# Editing a minibinder against a glutathione-dependent peroxiredoxin

Target, a glutathione-dependent peroxiredoxin from Rhodobacterales: MSIKVGDKFPQGILAFYESKSLKTIQIDEILRNKRVIIFGLPGAFTPTCSQYHIPSIINQITNYKEKGIDDIFCLVVNDIYVTSIWAEQTGATQAGLTILSDPSGALVKKIGMSFNAPAIGFLDRSVRFCVLLNNGIVEQILKENSTGSCDITSGENILALLK

Starting binder, 77 residues: DEADDYAEEFDEEQAFPRIRSVAARYVRNQGPRAAIRYLQFQLRQTRAQARIRPSPAYQRFIRQLQRLLRRVQRAAR

Predicted starting complex, target first:
Amino acid sequence: MSIKVGDKFPQGILAFYESKSLKTIQIDEILRNKRVIIFGLPGAFTPTCSQYHIPSIINQITNYKEKGIDDIFCLVVNDIYVTSIWAEQTGATQAGLTILSDPSGALVKKIGMSFNAPAIGFLDRSVRFCVLLNNGIVEQILKENSTGSCDITSGENILALLK
Amino acid sequence: DEADDYAEEFDEEQAFPRIRSVAARYVRNQGPRAAIRYLQFQLRQTRAQARIRPSPAYQRFIRQLQRLLRRVQRAAR
């Protein structure tokens, strides 16, 4: 069952690369007492993710912070060896956009945001979504109508929804 | 079966201004060499995509990225 507005975001262990080291964290530790945006993306190194979605988010980081957002994350179902390089190459790391790894897809599946495209080896990947969280409670949730489009969840469109 | 074909409708014309803006952010915050590495990554990924799915739009995008990369390289001298 998919998460919805008013739900508490579920527990999960995520991985990321920061300050030249691998780190793991329980997701509630990054959500506690914070307003947080999490963007879910189908995968590192895919065209729309690398060339449109991530750039659109990076360009809005300062504006999100001015609107009272404490942290901005992207979540992908890729292992940390893939995500660490992708975060550096896209400029996410330098911009303060943390790429979180859910390498088994366990968290993405738990929140009802999984999809499969087996012909290209996408199993239990994240659909393109965005969730706004306040102290771990879902304030807004948006999901693209198709896995290949990026409109509703673009960095600019999410900025326009913040009050 | 909506996920059966992960078929992106990638809009190169909307992507390029966002990439240009990220590159400018690199120049301001990290210097032109960081911007060069970023644009080289974007160019490599676009060329790989163009090999998989050739189109005039990808060729225009490659030219835009090449032009921006050369401009940043000249400014780095």

The site had three parts. Binder helix 1 lay on a largely hydrophobic patch formed by the target's P42, F115, I120, F122 and T147. Helix 2 followed the target helix running from Q51 to N59, and helix 3 met the target's F45, S50, Q51, Q89 and T90.

All structures and binding changes described here were computed, not measured. Each step edited the parent sequence, meaning the best binder so far, and was compared with it.

## Helix 2 and the loop before it

Step 1 was R25→H, at a helix 2 arginine that rested against the target's A95. The edit left a weaker predicted binder. Histidine found no steady contact, and the binder's Y26 came away from the target's G91. The shorter ring may have suited this edge poorly, though the contacts did not settle the cause.

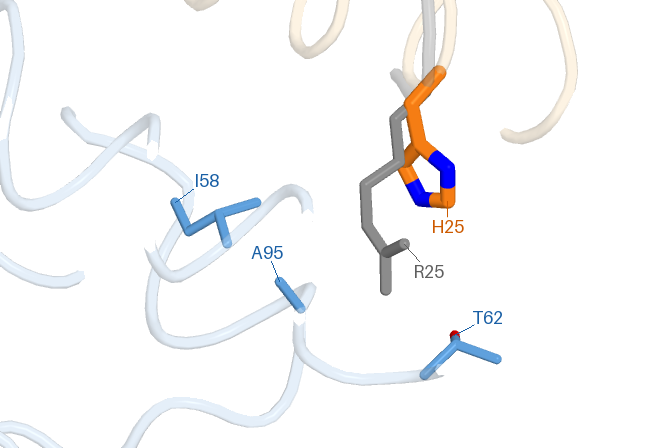
R25→H beside the target's I58, T62 and A95, with the old side chain gray, the new one orange and target residues blue. Here and below, any dashes link polar atoms that lie close in one sampled model; a bond that most other predictions lack is treated as absent in the text.

Step 2, F10→Y, changed a loop residue lying against the target's T48 and Q51. The predicted outcome was a loss of affinity. Tyrosine hydrogen-bonded to Q51 but left T48, and the binder's Q45 lost its bond to the target's S50. The added hydroxyl probably disturbed the polar network around Q51.

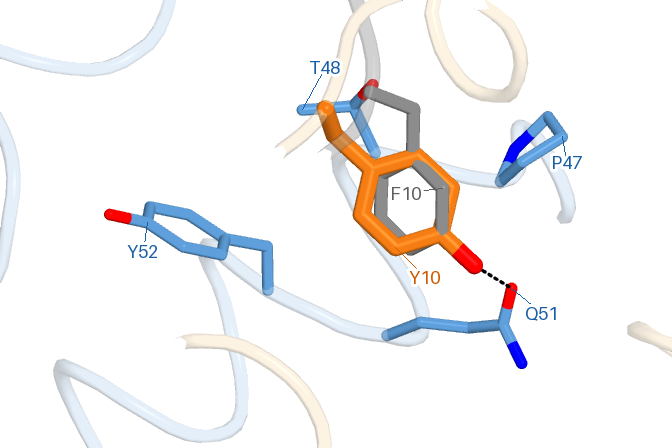
F10→Y with the target's P47, T48, Q51 and Y52.

Step 3, E9→R, reversed the charge of a loop residue that grazed the target's G148. Computed affinity showed no real departure from the parent sequence, which was retained. Arginine only skimmed the target's S146, G148 and S149, so charge apparently mattered little here. The binder's Y26 also lost its hydrogen bond to the target's Q94 without evident cost.

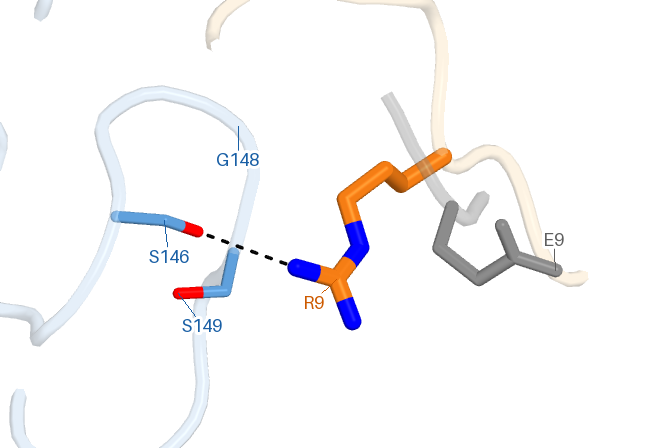
E9→R near the target's S146, G148 and S149.

## The packing surfaces and the target's Q51

Step 4 combined A3→V, F10→Y, I19→T and F41→W. On the target, the helix 1 alanine had touched N116, the loop phenylalanine T48 and Q51, the helix 2 isoleucine Q51, and the helix 3 phenylalanine F45, Q89 and T90. Relative to the parent sequence, predicted binding deteriorated sharply. The pose shifted, tryptophan bonded to Q89 but left F45, and the binder's R18 lost the target's S56, N59 and E156. The larger ring may have displaced the binder, although the edits could not be separated.

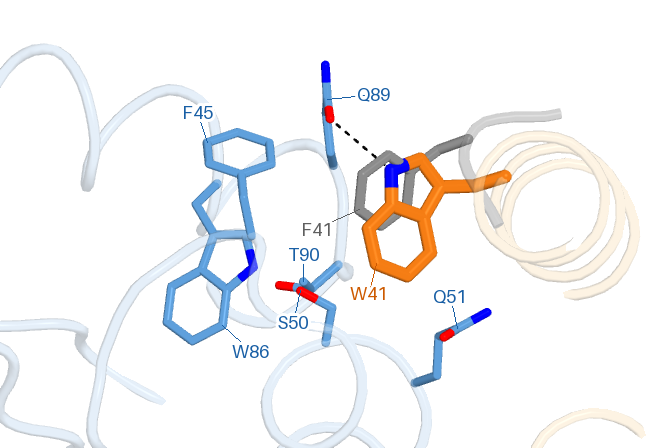
F41→W among the target's F45, S50, Q51, W86, Q89 and T90.

Step 5 made A3→Y, Y6→N, A15→S and Q42→L. The binder's A3 had touched the target's N116, and its Y6 had covered the hydrophobic patch. A15, in helix 2, had brushed the target's Q51 and Y52, while Q42, in helix 3, had hydrogen-bonded to the target's S50 and Q51. In this variant, modelled recognition of the target was much poorer. The new Y3 took over the patch as N6 lost contact, and the binder's E8 left the target's P47 and T48. Serine bonded to the Q51 backbone, but leucine could not reproduce glutamine's bonds. Filling the patch from a different position apparently did not offset these disruptions.

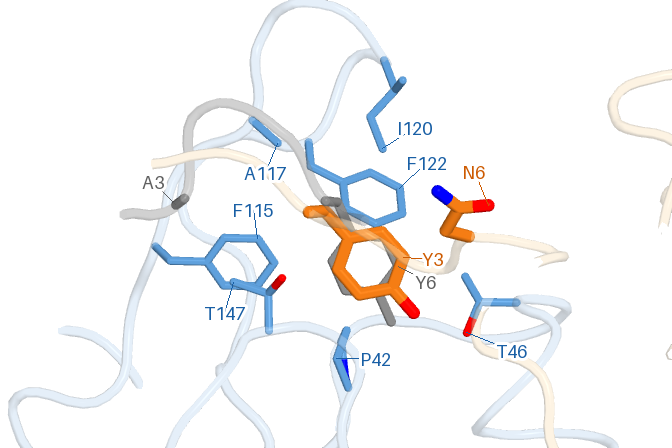
Y6→N and A3→Y at the target's P42, F115, I120, F122 and T147, with the old binder laid onto the new pose.

Step 6, V22→A, trimmed a helix 2 side chain seated on the target's P55 and I58. It left a far weaker predicted binder. Alanine lost both contacts and made only a backbone hydrogen bond to the target's N59. Valine's branched methyl groups probably supplied close packing that alanine was too small to provide.

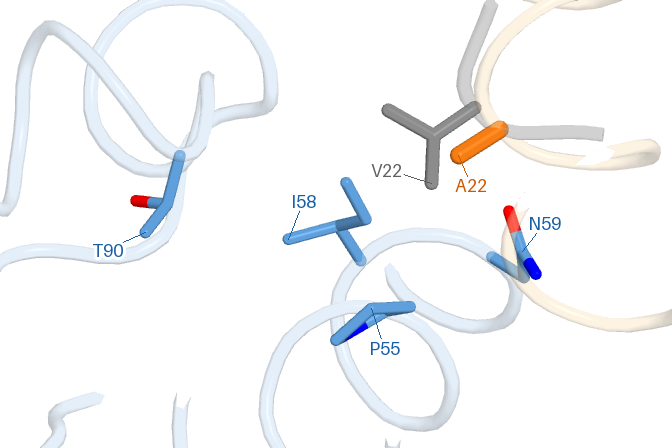
V22→A opposite the target's P55, I58, N59 and T90.

Step 7 was Q14→F, at a helix 2 glutamine just touching the target's Y52. The prediction was a large loss of affinity. No reliable bound arrangement emerged, so there were no contacts to explain it. A rigid, nonpolar ring may fit poorly where a flexible polar chain had been.

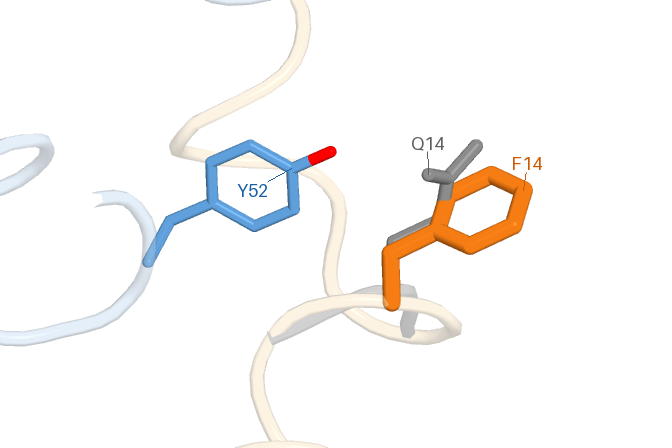
Q14→F near the target's Y52, with the variant laid onto the earlier design's pose.

Step 8 joined A7→L, F10→Y, F41→D and Q45→H. The helix 1 alanine had skimmed the target's G148, and the phenylalanines had packed as before, F10 on the target's T48 and Q51 and F41 on its F45, Q89 and T90. Q45, in helix 3, had bonded to the target's S50 and the backbone of F45 and T46. Computed affinity fell far below that of the parent sequence. Leucine added little and tyrosine again bonded to Q51. Aspartate scarcely reached Q89, while histidine packed without hydrogen-bonding. Losing both aromatic packing and polar bonds from helix 3 plausibly contributed.

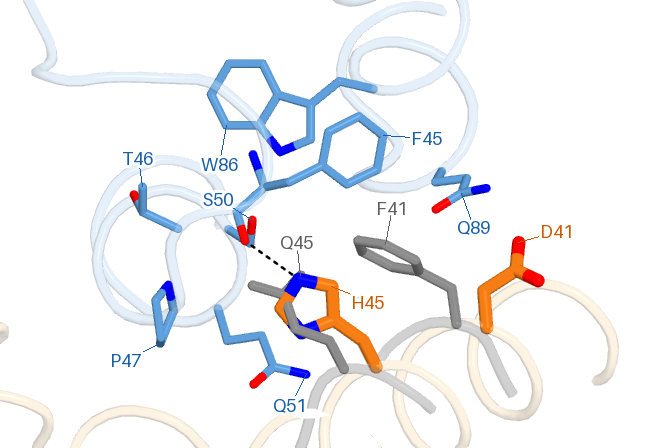
Q45→H and F41→D with the target's F45, T46, P47, S50, Q51, W86 and Q89.

Step 9 comprised A3→W, Y6→V, F41→Y and T46→A. The old residues had met, respectively, the target's N116, its hydrophobic patch, its F45, Q89 and T90, and its Q51, the last through a hydrogen bond from helix 3. Predicted binding deteriorated greatly. On the target, tryptophan merely grazed P118, valine reached F115, A117 and T147 but not the rest of the patch, tyrosine lost F45, and alanine gave up Q51. The loss was probably shared among these sites.

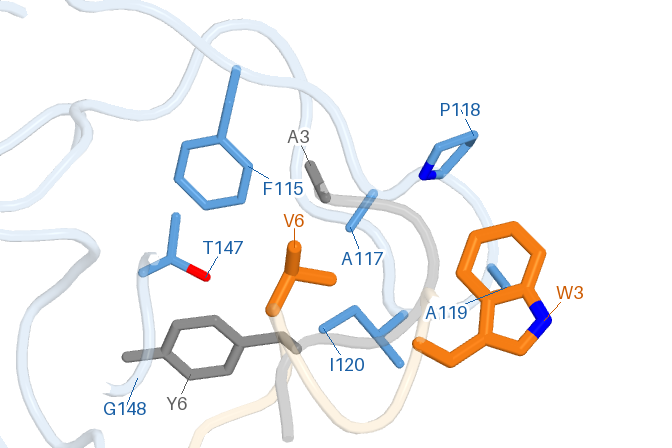
Y6→V and A3→W beside the target's F115, A117, P118, I120 and T147.

Step 10 introduced I19→F, S21→H and Y26→Q in helix 2, and T46→Y in helix 3. Isoleucine and threonine had contacted the target's Q51, serine had brushed its N59, and tyrosine had lain on its G91 and Q94. Modelled recognition was far poorer, and the binder could not be placed with confidence. Crowding by two new rings near Q51 was one possible cause.

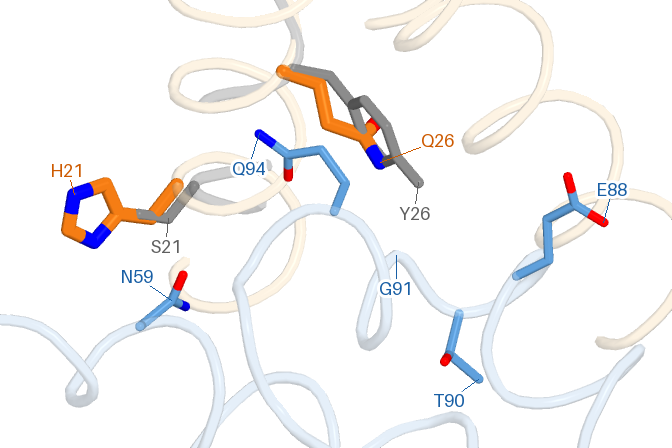
Y26→Q and S21→H with the target's N59, E88, T90, G91 and Q94.

## The polar rim

Step 11, S21→E, lengthened the helix 2 residue that brushed the target's N59. It left an about equally good predicted binder and was not kept. Glutamate settled against N59, apparently to little benefit. The binder's R25 left the target's A95, suggesting that losing this contact did not by itself explain step 1.

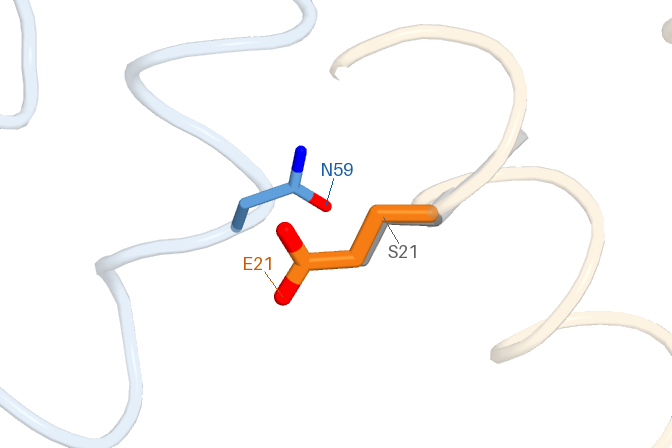
S21→E next to the target's N59.

Step 12, R44→S, shortened a helix 3 residue in faint contact with the target's Q89. No appreciable change in affinity was predicted, and the parent sequence stood. Serine made no steady contact, and the binder's Q49 lost its bond to the target's Q51. The arginine had probably contributed little.

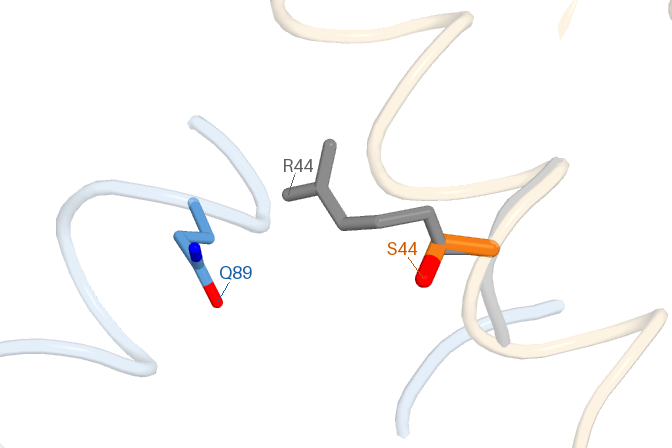
R44→S near the target's Q89.

Step 13 was R18→Q in helix 2. Arginine had lain against the target's Y52 and S56, formed a salt bridge with its E156, and bonded through the backbone to its N59. Computed affinity improved on the parent sequence. Glutamine gave up the salt bridge but added packing on the target's P55 and a further hydrogen bond to N59. The binder's I19 also reached P55, and its R25 moved onto the target's I58. A shorter, neutral side chain probably let the helices fit together more closely. This variant became the parent sequence.

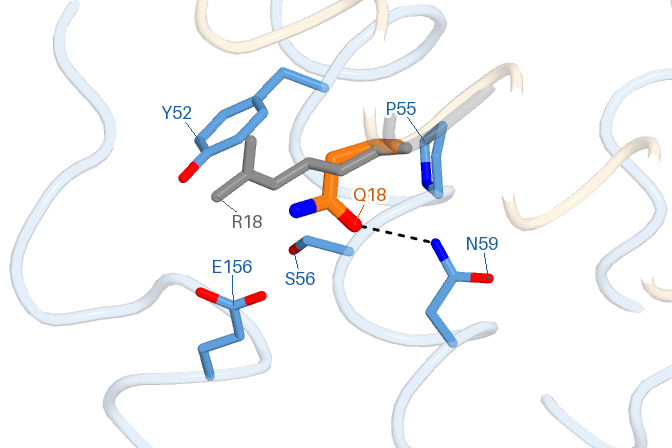
R18→Q among the target's Y52, P55, S56, N59 and E156.

## The flanks of the site

Step 14, D5→E, extended a helix 1 residue that grazed the target's T147. Predicted binding persisted essentially unchanged, and the edit was dropped. The residue gained a backbone hydrogen bond to T147, but another carboxylate presumably offered little to the hydrophobic patch nearby.

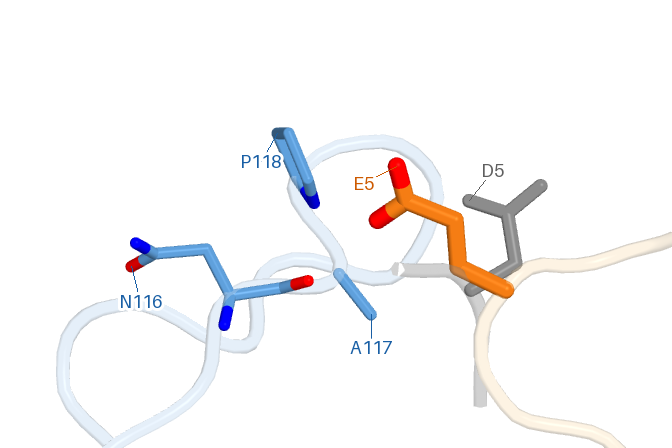
D5→E with the target's N116, A117 and P118.

Step 15 combined Q14→E, A15→G, Y38→S and Q45→E. The helix 2 residues Q14 and A15 had packed on the target's Y52 and Q51, respectively. In helix 3, Y38 had rested on the target's T90, and Q45 had bonded to its F45 and S50. Modelled recognition was much poorer, with no trustworthy pose. Added negative charge, a helix-loosening glycine and a lost ring could each have contributed.

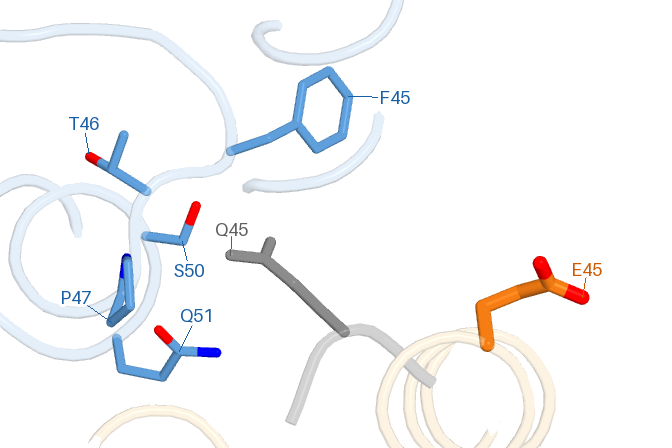
Q45→E by the target's F45, T46, P47, S50 and Q51, with the variant laid onto the earlier design's pose.

Step 16, Y38→K, changed only the helix 3 tyrosine on the target's T90. It left a much weaker predicted binder. Lysine still touched T90, and although the binder's R25 left the target's I58, hydrogen bonds appeared elsewhere. The contacts therefore explained little. A flexible, charged chain may have been a poor substitute for a broad ring.

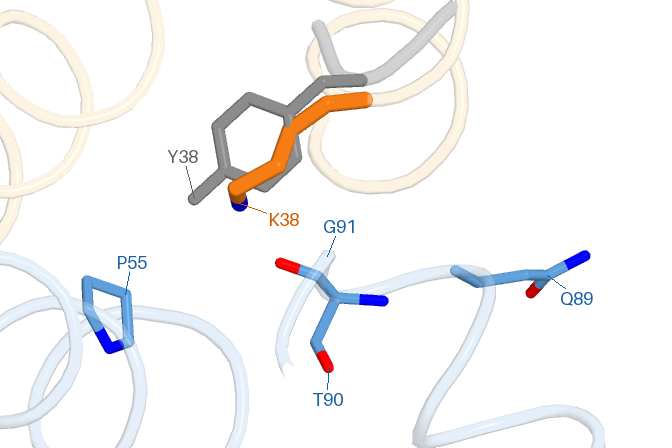
Y38→K with the target's P55, Q89, T90 and G91.

Step 17 made D5→F, Q14→K, R25→I and Y26→M. On the target, aspartate had grazed T147, glutamine had packed on Y52, arginine had lain on I58, and tyrosine by now only skimmed the surface around G91. The predicted outcome was a gain of affinity. Phenylalanine spread over the target's P42, T46, I120, F122 and T147, while the binder's Y6 withdrew from F115. Lysine kept the Y52 contact, bonded to the backbone of the target's C150 and formed a salt bridge with its D151. Isoleucine and methionine made only faint contacts. The new aromatic packing and charge pairing were the likeliest contributors, though neither was tested alone. All four edits were kept.

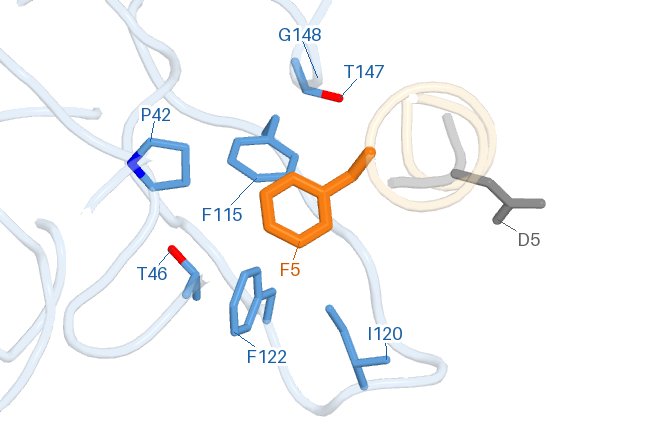
D5→F at the target's P42, T46, I120, F122 and T147, with the old binder laid onto the new pose.

## What the target asks of a binder

The best design carried D5→F, Q14→K, R18→Q, R25→I and Y26→M. Its interface was modelled with confidence, and its predicted binding was far better than that of the starting binder.

Final sequence: DEADFYAEEFDEEKAFPQIRSVAAIMVRNQGPRAAIRYLQFQLRQTRAQARIRPSPAYQRFIRQLQRLLRRVQRAAR

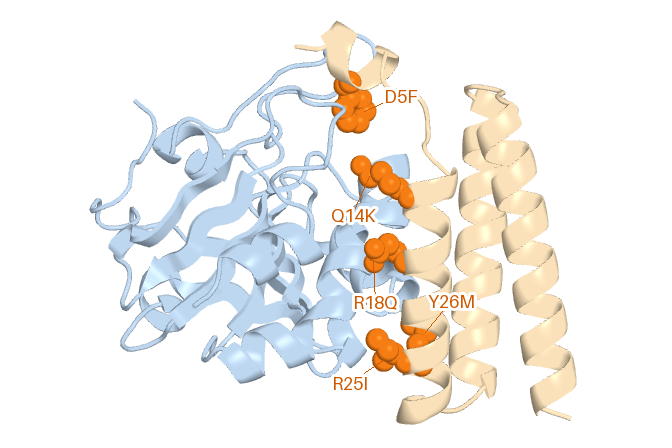
The final complex, with the target pale blue, the binder pale orange and the side chains that differ from the start as orange spheres.

The clearest predictions came from single edits. They favored binder V22 over a smaller residue on the target's P55 and I58, Y38 over lysine on its T90, F10 over tyrosine beside its Q51, and neutral Q18 over arginine beside its P55 and N59.

The combined edits gave more tentative guidance. They favored aromatic residues at binder positions 5 and 6 over the hydrophobic patch, a lysine at 14 facing the target's D151, and F41 against the target's F45. They also supported keeping the binder's polar Q42, Q45 and T46 around the target's S50 and Q51.

Binder positions 9, 21 and 44 tolerated the edits tried. The predictions argued against phenylalanine at 14, histidine at 25, and giving up snug packing for an extra hydrogen bond.